Designing a minibinder against a DUF4258 domain-containing protein from Myxococcota

Target sequence: MDVTEVMTYHALQRSRTRCIPTTAIEAALTYGRSRRTRGAEIFTLGWRERRYWAERGVDLSGFEGVQVVCTPAGRVLTVYRNRKPAAWRDRVQRRPA

Starting binder sequence: QLDLEEALLAIFDAIIDEFMDEIDEIRAAAARSNASSSTRRALARGIREEFTERMQENFSRIRSDDDELAAMFLDLFDDIFDDNMEDFIQ

The predicted pose of the binder on its target:
């Protein structure tokens, strides 16, 4: 289904104003790790998810750093994206210079 | 009609946007200086404390009687923090 059918008006407005395409939101919901917390579920597409799925033939380049927050009713409430998710990870993953 | 949930969400989103900007700066600076793991954990702890306090202060100003809703947003921040800072604090 089209992810916009499950997005609140607030989430749609944030997607537009923060330039987070709905394809990235779909990717986070499909391939991201999830965590349930009080009154919400958070889907995160981080570097670990990108690596995991790349090893399995799914290219998620360009979607890293997206987090999607869902309400208990299953709708997308809000969305966020880390602007530079790779910067420290690249340093940490490197062998000593 | 603006209700309490939308007011809290607006505050939360604004603070998370600021949080995202600040951690980008801190991680870049730490990378340039090859910050030690103890330094990185101290920086992360300070950021968590700063933004938790900022959320609590802002939530109390709108005088919410719904402590459960405010607690939900604070729990969300903890999860967002962990997801964004996990690799930095290792």

Every structure and binding effect described here is predicted by computer rather than measured.

Trial 1. The starting design is the first parent. Its I23 grazes target N82, D24 forms a salt bridge with target R83, and D83 pairs with target R33 while hydrogen-bonding to T44 and Q67. Do the swaps I23V, D24G and D83E raise, lower or preserve predicted binding? Result: They preserve it, and the parent stays. V23 and G24 make no lasting contact, and E83 keeps only the R33 bridge, suggesting that the lost polar links contribute little.

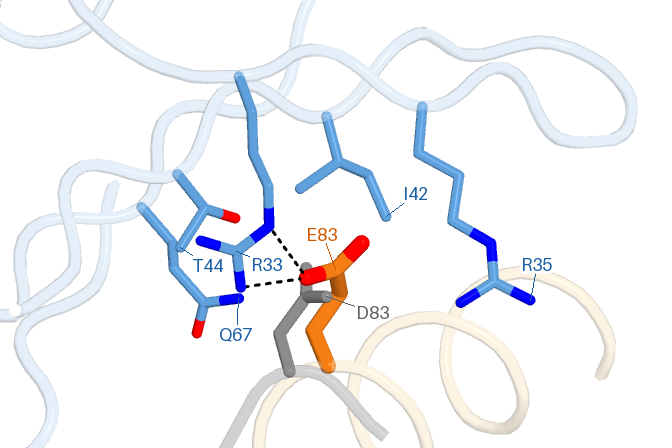
D83E near target R33, T44 and Q67, with the old side chain gray, the new one orange and target residues blue. The close-ups each come from a single predicted structure, whose polar contacts are dashed; the text follows the consensus of the predictions, so the two can differ.

Trial 2. Binder I16 rests against target Y80, while R27 hydrogen-bonds to target N82 and lies against W88. Is predicted binding preserved with I16M and R27Y? Result: Preserved and improved, so this becomes the parent. M16 still meets Y80, and Y27 covers target K84, P85 and W88. An aromatic ring plausibly suits this proline and tryptophan surface, though either swap could supply the gain.

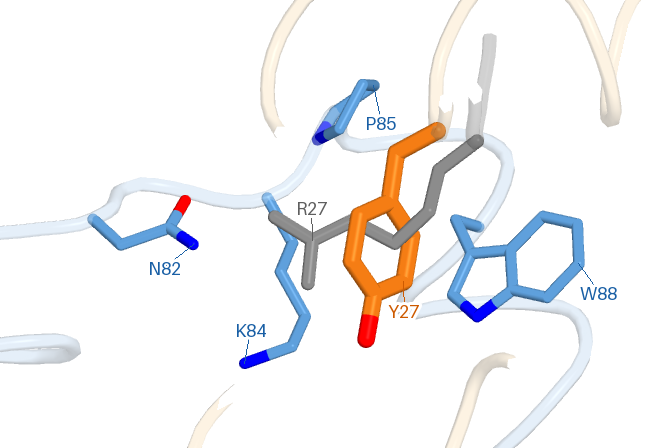
R27Y with target N82, K84, P85 and W88.

Trial 3. Binder D13, in the first helix, hydrogen-bonds to target H10, T78 and Y80 and forms a salt bridge with R14. Binder A30 skims target W88. True or false: the D13A, A30F variant and the parent bind about equally in the model? Result: False; the variant is far worse. F30 settles against W88, but A13 touches only H10. Losing the aspartate's polar network is the likelier cause.

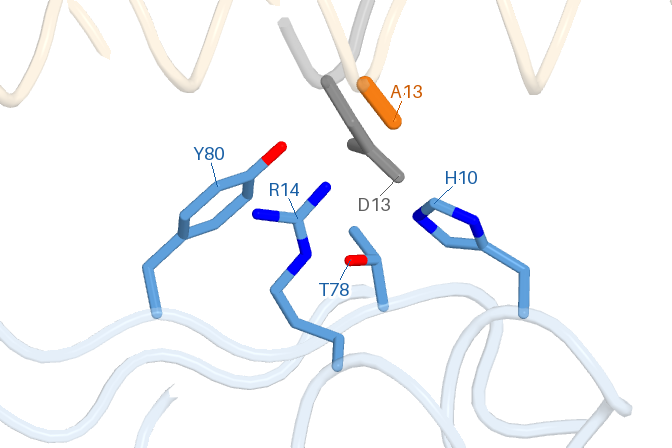
D13A with target H10, R14, T78 and Y80.

Trial 4. At the binder's C-terminal end, D87 hydrogen-bonds to target W47 and pairs with R48, F88 lies against target W88, and Q90 grazes R48. What would you expect D87E, F88R and Q90D to do to binding? Result: Probably weaken it. E87 pairs with target R33 but nears the like charges of E49 and E64. R88 exchanges the W88 contact for a hydrogen bond to target N82, and D90 hardly engages. Repulsion and lost aromatic packing may both contribute.

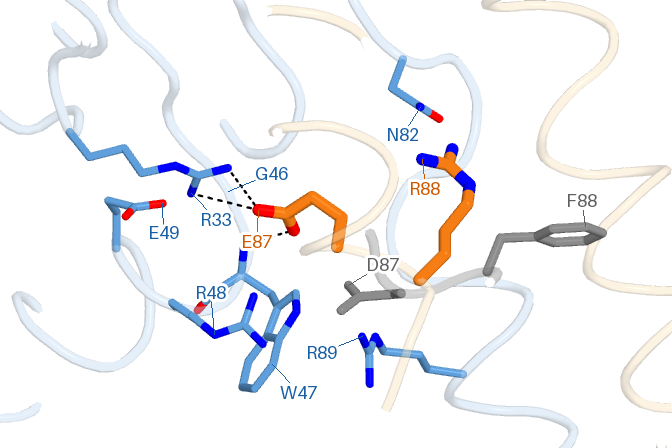
D87E and F88R with target R33, W47, R48, E49 and N82.

Trial 5. Binder M16 sits against target Y80. Indicate whether M16L raises, lowers or preserves computed binding. Result: It lowers it. L16 also touches Y80, so the contacts leave the drop unexplained. Unbranched methionine may simply fit the ring better.

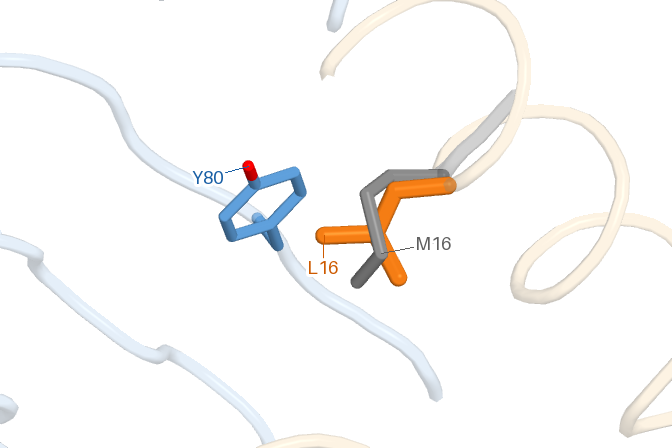
M16L beside target Y80.

Trial 6. Binder D17 forms salt bridges with target R14 and R18, and R40, in the second helix, leans on target W88. Is predicted binding preserved with D17A and R40Y? Result: No, it is greatly reduced. Y40 keeps the W88 contact, while A17 scarcely reaches either arginine. The missing negative charge is the likelier explanation, although the swaps are not separated.

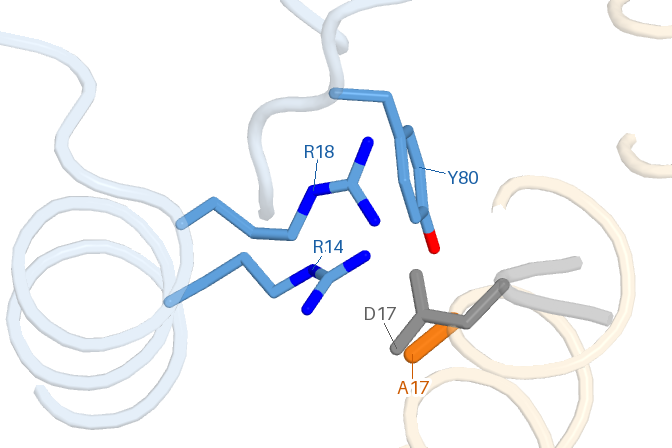
D17A with target R14, R18 and Y80.

Trial 7. In the binder's third helix, E68 brushes target R38, D83 pairs with target R33 and R35 and hydrogen-bonds to T44, and E86 pairs with target R48. True or false: E68L, D83S and E86D leave modelled binding about equal to the parent's? Result: True, and the parent stays. L68 and D86 have no steady partner, and S83 makes only glancing contact. These salt bridges appear dispensable, perhaps because water competes for them.

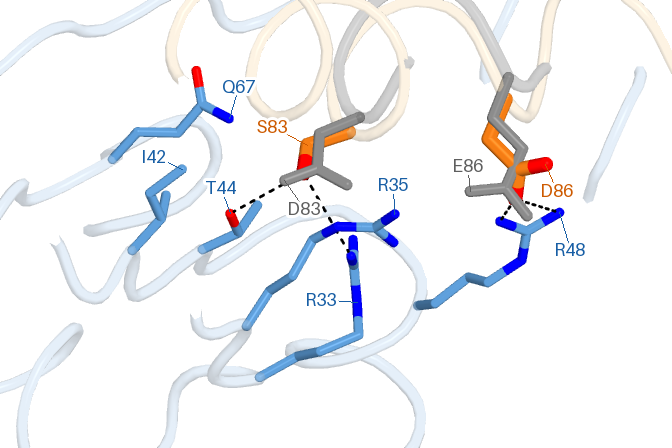
D83S and E86D with target R33, R35, T44 and R48.

Trial 8. Binder M20 lies across target Y80 and N82. What would you expect M20Y to do to binding, if anything? Result: Probably weaken it. Y20 keeps both contacts and adds a hydrogen bond to target Q67, but binder I80 loses touch with target Y80. The rigid ring may crowd its neighbours at a cost the new bond cannot repay.

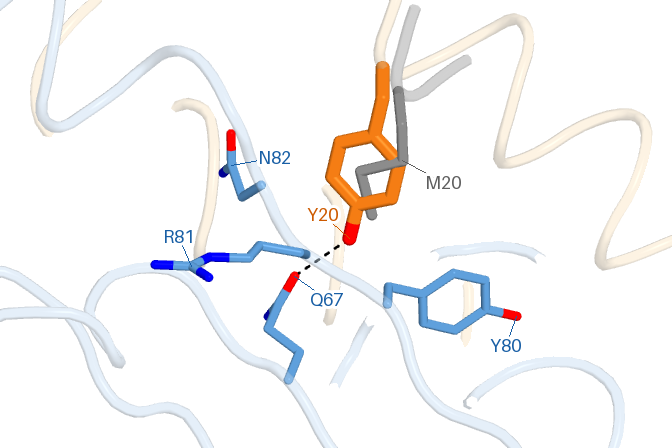
M20Y with target Q67, Y80 and N82.

Trial 9. Binder D13 holds target H10, R14, T78 and Y80, N34 has no steady partner, and M72 rests on the target's R38–G39 loop. Do D13N, N34D and M72Y raise, lower or preserve predicted binding? Result: They lower it sharply. Y72 hydrogen-bonds to the G39 backbone, and D34 stays free. N13 keeps the bonds to H10 and T78 but loses the Y80 bond and the R14 salt bridge. This suggests that aspartate's charge matters as well as its shape, though the other swaps could share the blame.

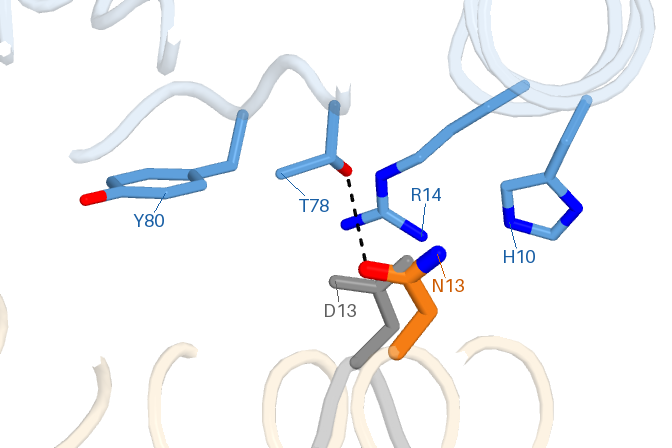
D13N with target H10, R14, T78 and Y80.

Trial 10. Binder L9 nestles against target H10 and L77, A31 skims target A87, W88 and R91, and E68 brushes target R38. Is computed binding preserved with L9Y, A31F and E68S? Result: No, it is much reduced. Y9 keeps the same partners, F31 meets W88 and R91, and S68 loses contact. The contacts offer no clear explanation, though either new ring might be too bulky.

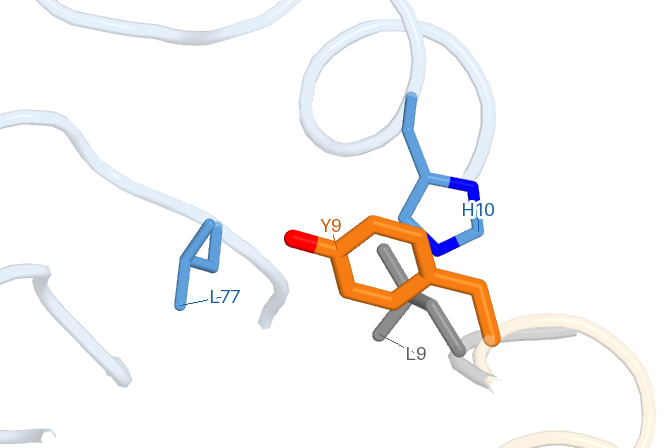
L9Y with target H10 and L77.

Trial 11. Binder A31 lightly touches target A87, W88 and R91, A71 grazes target R38, and M72 lies on R38 and G39. True or false: the A31Y, A71D, M72H variant is predicted to match the parent? Result: False; it is worse. Y31 lies against A87 and W88, but D71 finds no partner and H72 only skims G39. Binder D79 also loses target R35, so a looser third helix may be responsible.

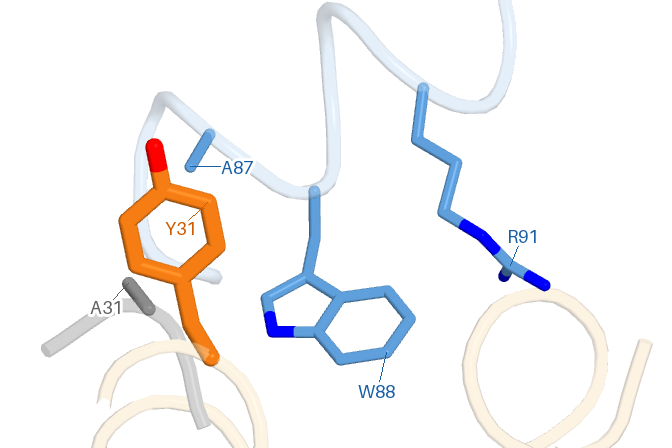
A31Y with target A87, W88 and R91.

Trial 12. Binder D13 links target H10, R14, T78 and Y80. What would you expect D13P alone to do to binding? Result: Probably weaken it. P13 touches target H10 and L77 but makes none of the polar bonds. This single swap supports the aspartate's importance, although proline may also distort the helix.

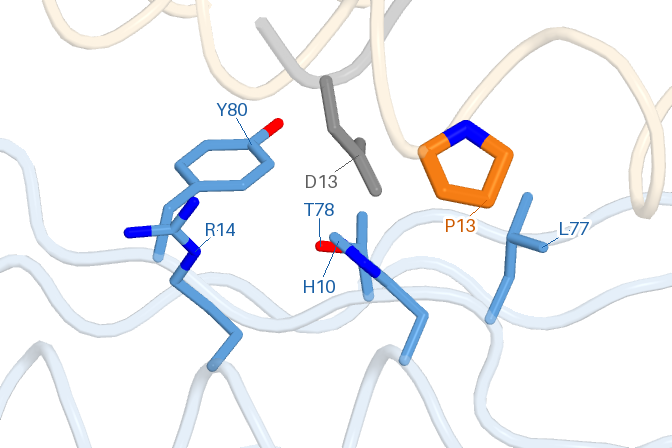
D13P with target H10, R14, L77, T78 and Y80.

Trial 13. Binder D13 has the same four partners, N34 has none, and D75 forms a salt bridge with target R38. Indicate whether D13A, N34E and D75Q raise, lower or preserve modelled binding. Result: They lower it greatly. A13 retains only target H10, and neither E34 nor Q75 holds a contact. Both D13A variants fare very poorly, which points to that shared swap, though losing the R38 bridge may add to the cost.

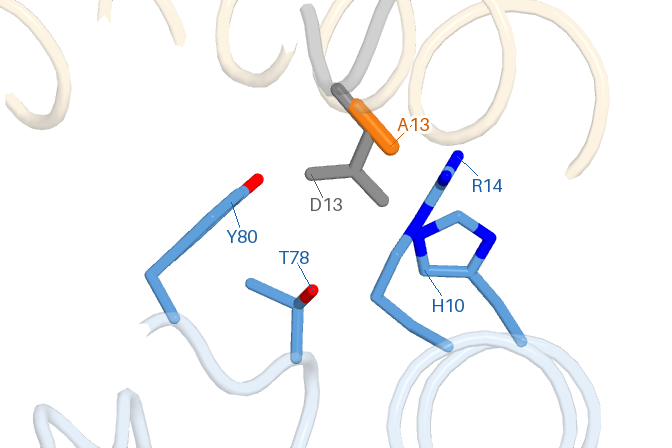
D13A beside target H10, R14, T78 and Y80.

Trial 14. Binder L9 contacts target H10 and L77, A30 grazes target W88, and M72 contacts target R38 and G39. Is predicted binding preserved with L9I, A30Y and M72W? Result: No, it is reduced. I9 keeps its partners and Y30 makes little contact. W72 hydrogen-bonds to the R38 backbone and reaches target G39, A40 and L77. Elsewhere, packing against target Y80, P85 and W88 is partly lost, so the added bulk may shift the binder.

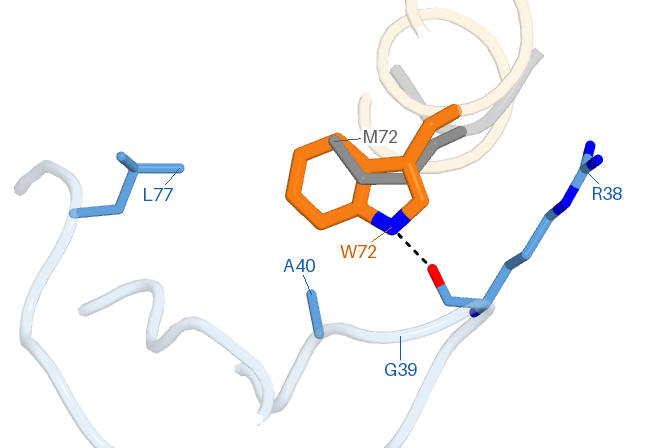
M72W with target R38, G39, A40 and L77.

Trial 15. Binder M72 covers target R38 and G39, while D83 engages target R33, R35 and T44. True or false: the M72K, D83E variant and the parent bind about equally in the model? Result: True, so the parent stays. K72 lets go of the loop, and E83 keeps both salt bridges. Methionine's contact there seems to add little, unless the swaps offset each other.

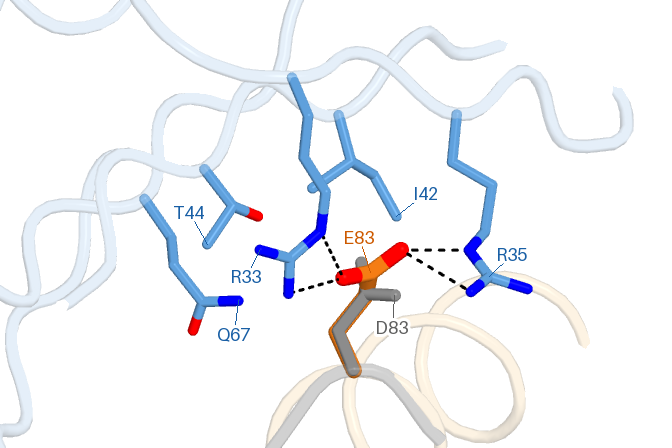
D83E with target R33, R35 and T44.

Trial 16. Binder L9 sits against target H10 and L77, and D21 has no lasting contact. What would you expect L9R and D21Q to do to binding? Result: Probably weaken it greatly. The model cannot place this binder reliably, so its contacts are unknown. A positive charge at a hydrophobic contact on an arginine-rich target is a plausible cause.

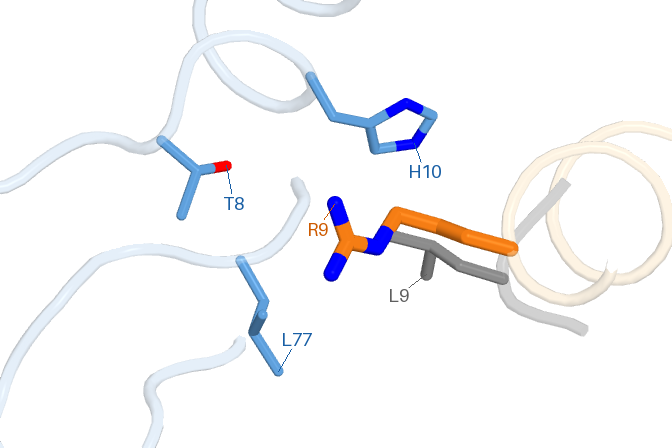
L9R with target T8, H10 and L77.

Trial 17. Binder N58, in the second helix, makes no steady contact with the target. Does N58T raise, lower or preserve computed binding? Result: It raises it, giving a new parent. T58 makes no steady contact either. Binder D3 gains a salt bridge with target R75, and D13 sits closer against target T78. The effect is presumably indirect, and the contacts do not reveal how it arises.

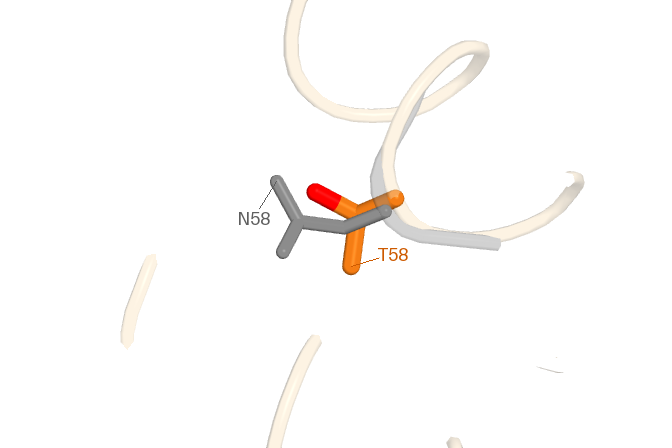
N58T, with no target residue close enough to draw.

Trial 18. Binder D24 skims target N82, R83 and P85, A31 touches target W88, and I80 touches target Y80. Is predicted binding preserved with D24F, A31L and I80L? Result: Preserved and improved, and all three carry forward. F24 lies along target R83, K84 and P85, L31 spans P85, A87, W88 and R91, and L80 reaches both I42 and Y80. Broader hydrophobic coverage probably helps, though no single swap can be credited.

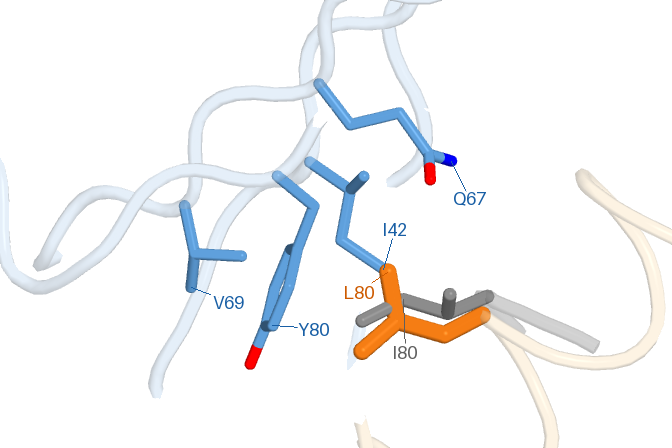
I80L with target I42, Q67, V69 and Y80.

Trial 19. Binder M72 touches target R38, D79 lies against target R35 and hydrogen-bonds to T37, and D83 pairs with R35. True or false: M72F, D79A and D83I leave predicted binding about equal to the parent's? Result: False; the variant is better and becomes the parent. F72 covers target R38, G39 and A40, A79 makes only light contact, and I83 fits against target R35, I42 and T44. Binder D82 now pairs with R35. The target's strands seem to welcome nonpolar packing while a nearby acid balances the arginine.

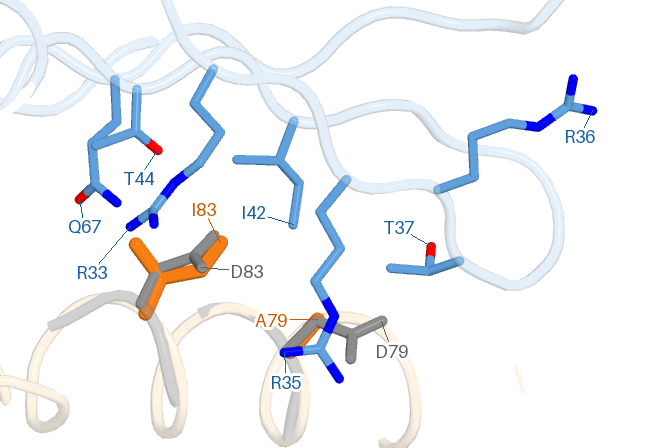
D83I and D79A with target R33, R35, T37, I42 and T44.

The best design is that of trial 19, which carries I16M, D24F, R27Y, A31L, N58T, M72F, D79A, I80L and D83I. It is predicted to bind far better than the start, with a confidently modelled interface.

Final binder sequence: QLDLEEALLAIFDAIMDEFMDEIFEIYAAALRSNASSSTRRALARGIREEFTERMQETFSRIRSDDDELAAFFLDLFDALFDINMEDFIQ

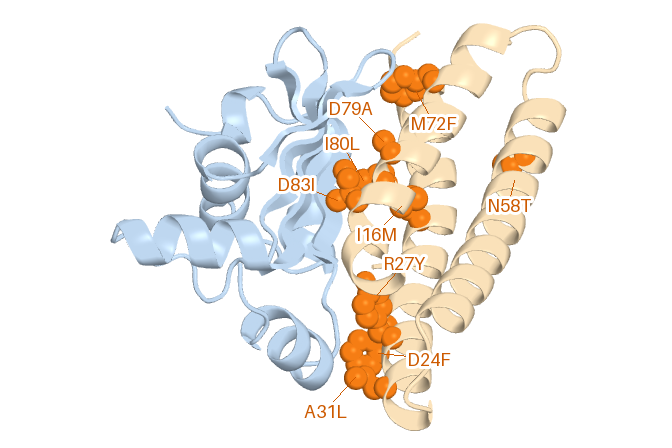
The final complex, with the target pale blue, the binder pale orange and side chains that differ from the start as orange spheres.

The predictions favor a polar anchor set among hydrophobic contacts. Binder D13 is the best-supported anchor, joining target H10, R14, T78 and Y80, with D17 adding a second negative charge at R14. Nearby, they favor leucine at binder position 9, against target H10 and L77, and methionines at 16 and 20, against target Y80.

On the target's K84–W88 patch, they favor binder F24, Y27, L31 and F88. Around target I42 they favor the aliphatic L76, L80 and I83, with F72 on the R38–A40 loop and acids at 82, 86 and 87 facing target R33, R35 and R48. Much of this evidence comes from combined swaps. Threonine at binder position 58 helps without a steady target contact.

The predictions argue against removing the charge at binder position 13 and against leucine at 16 or tyrosine at 20. Less certainly, they disfavor alanine at 17, replacing L9, aromatic rings at 30 or 31, and arginine at 88. An extra hydrogen bond or a larger side chain is not in itself enough to improve predicted binding.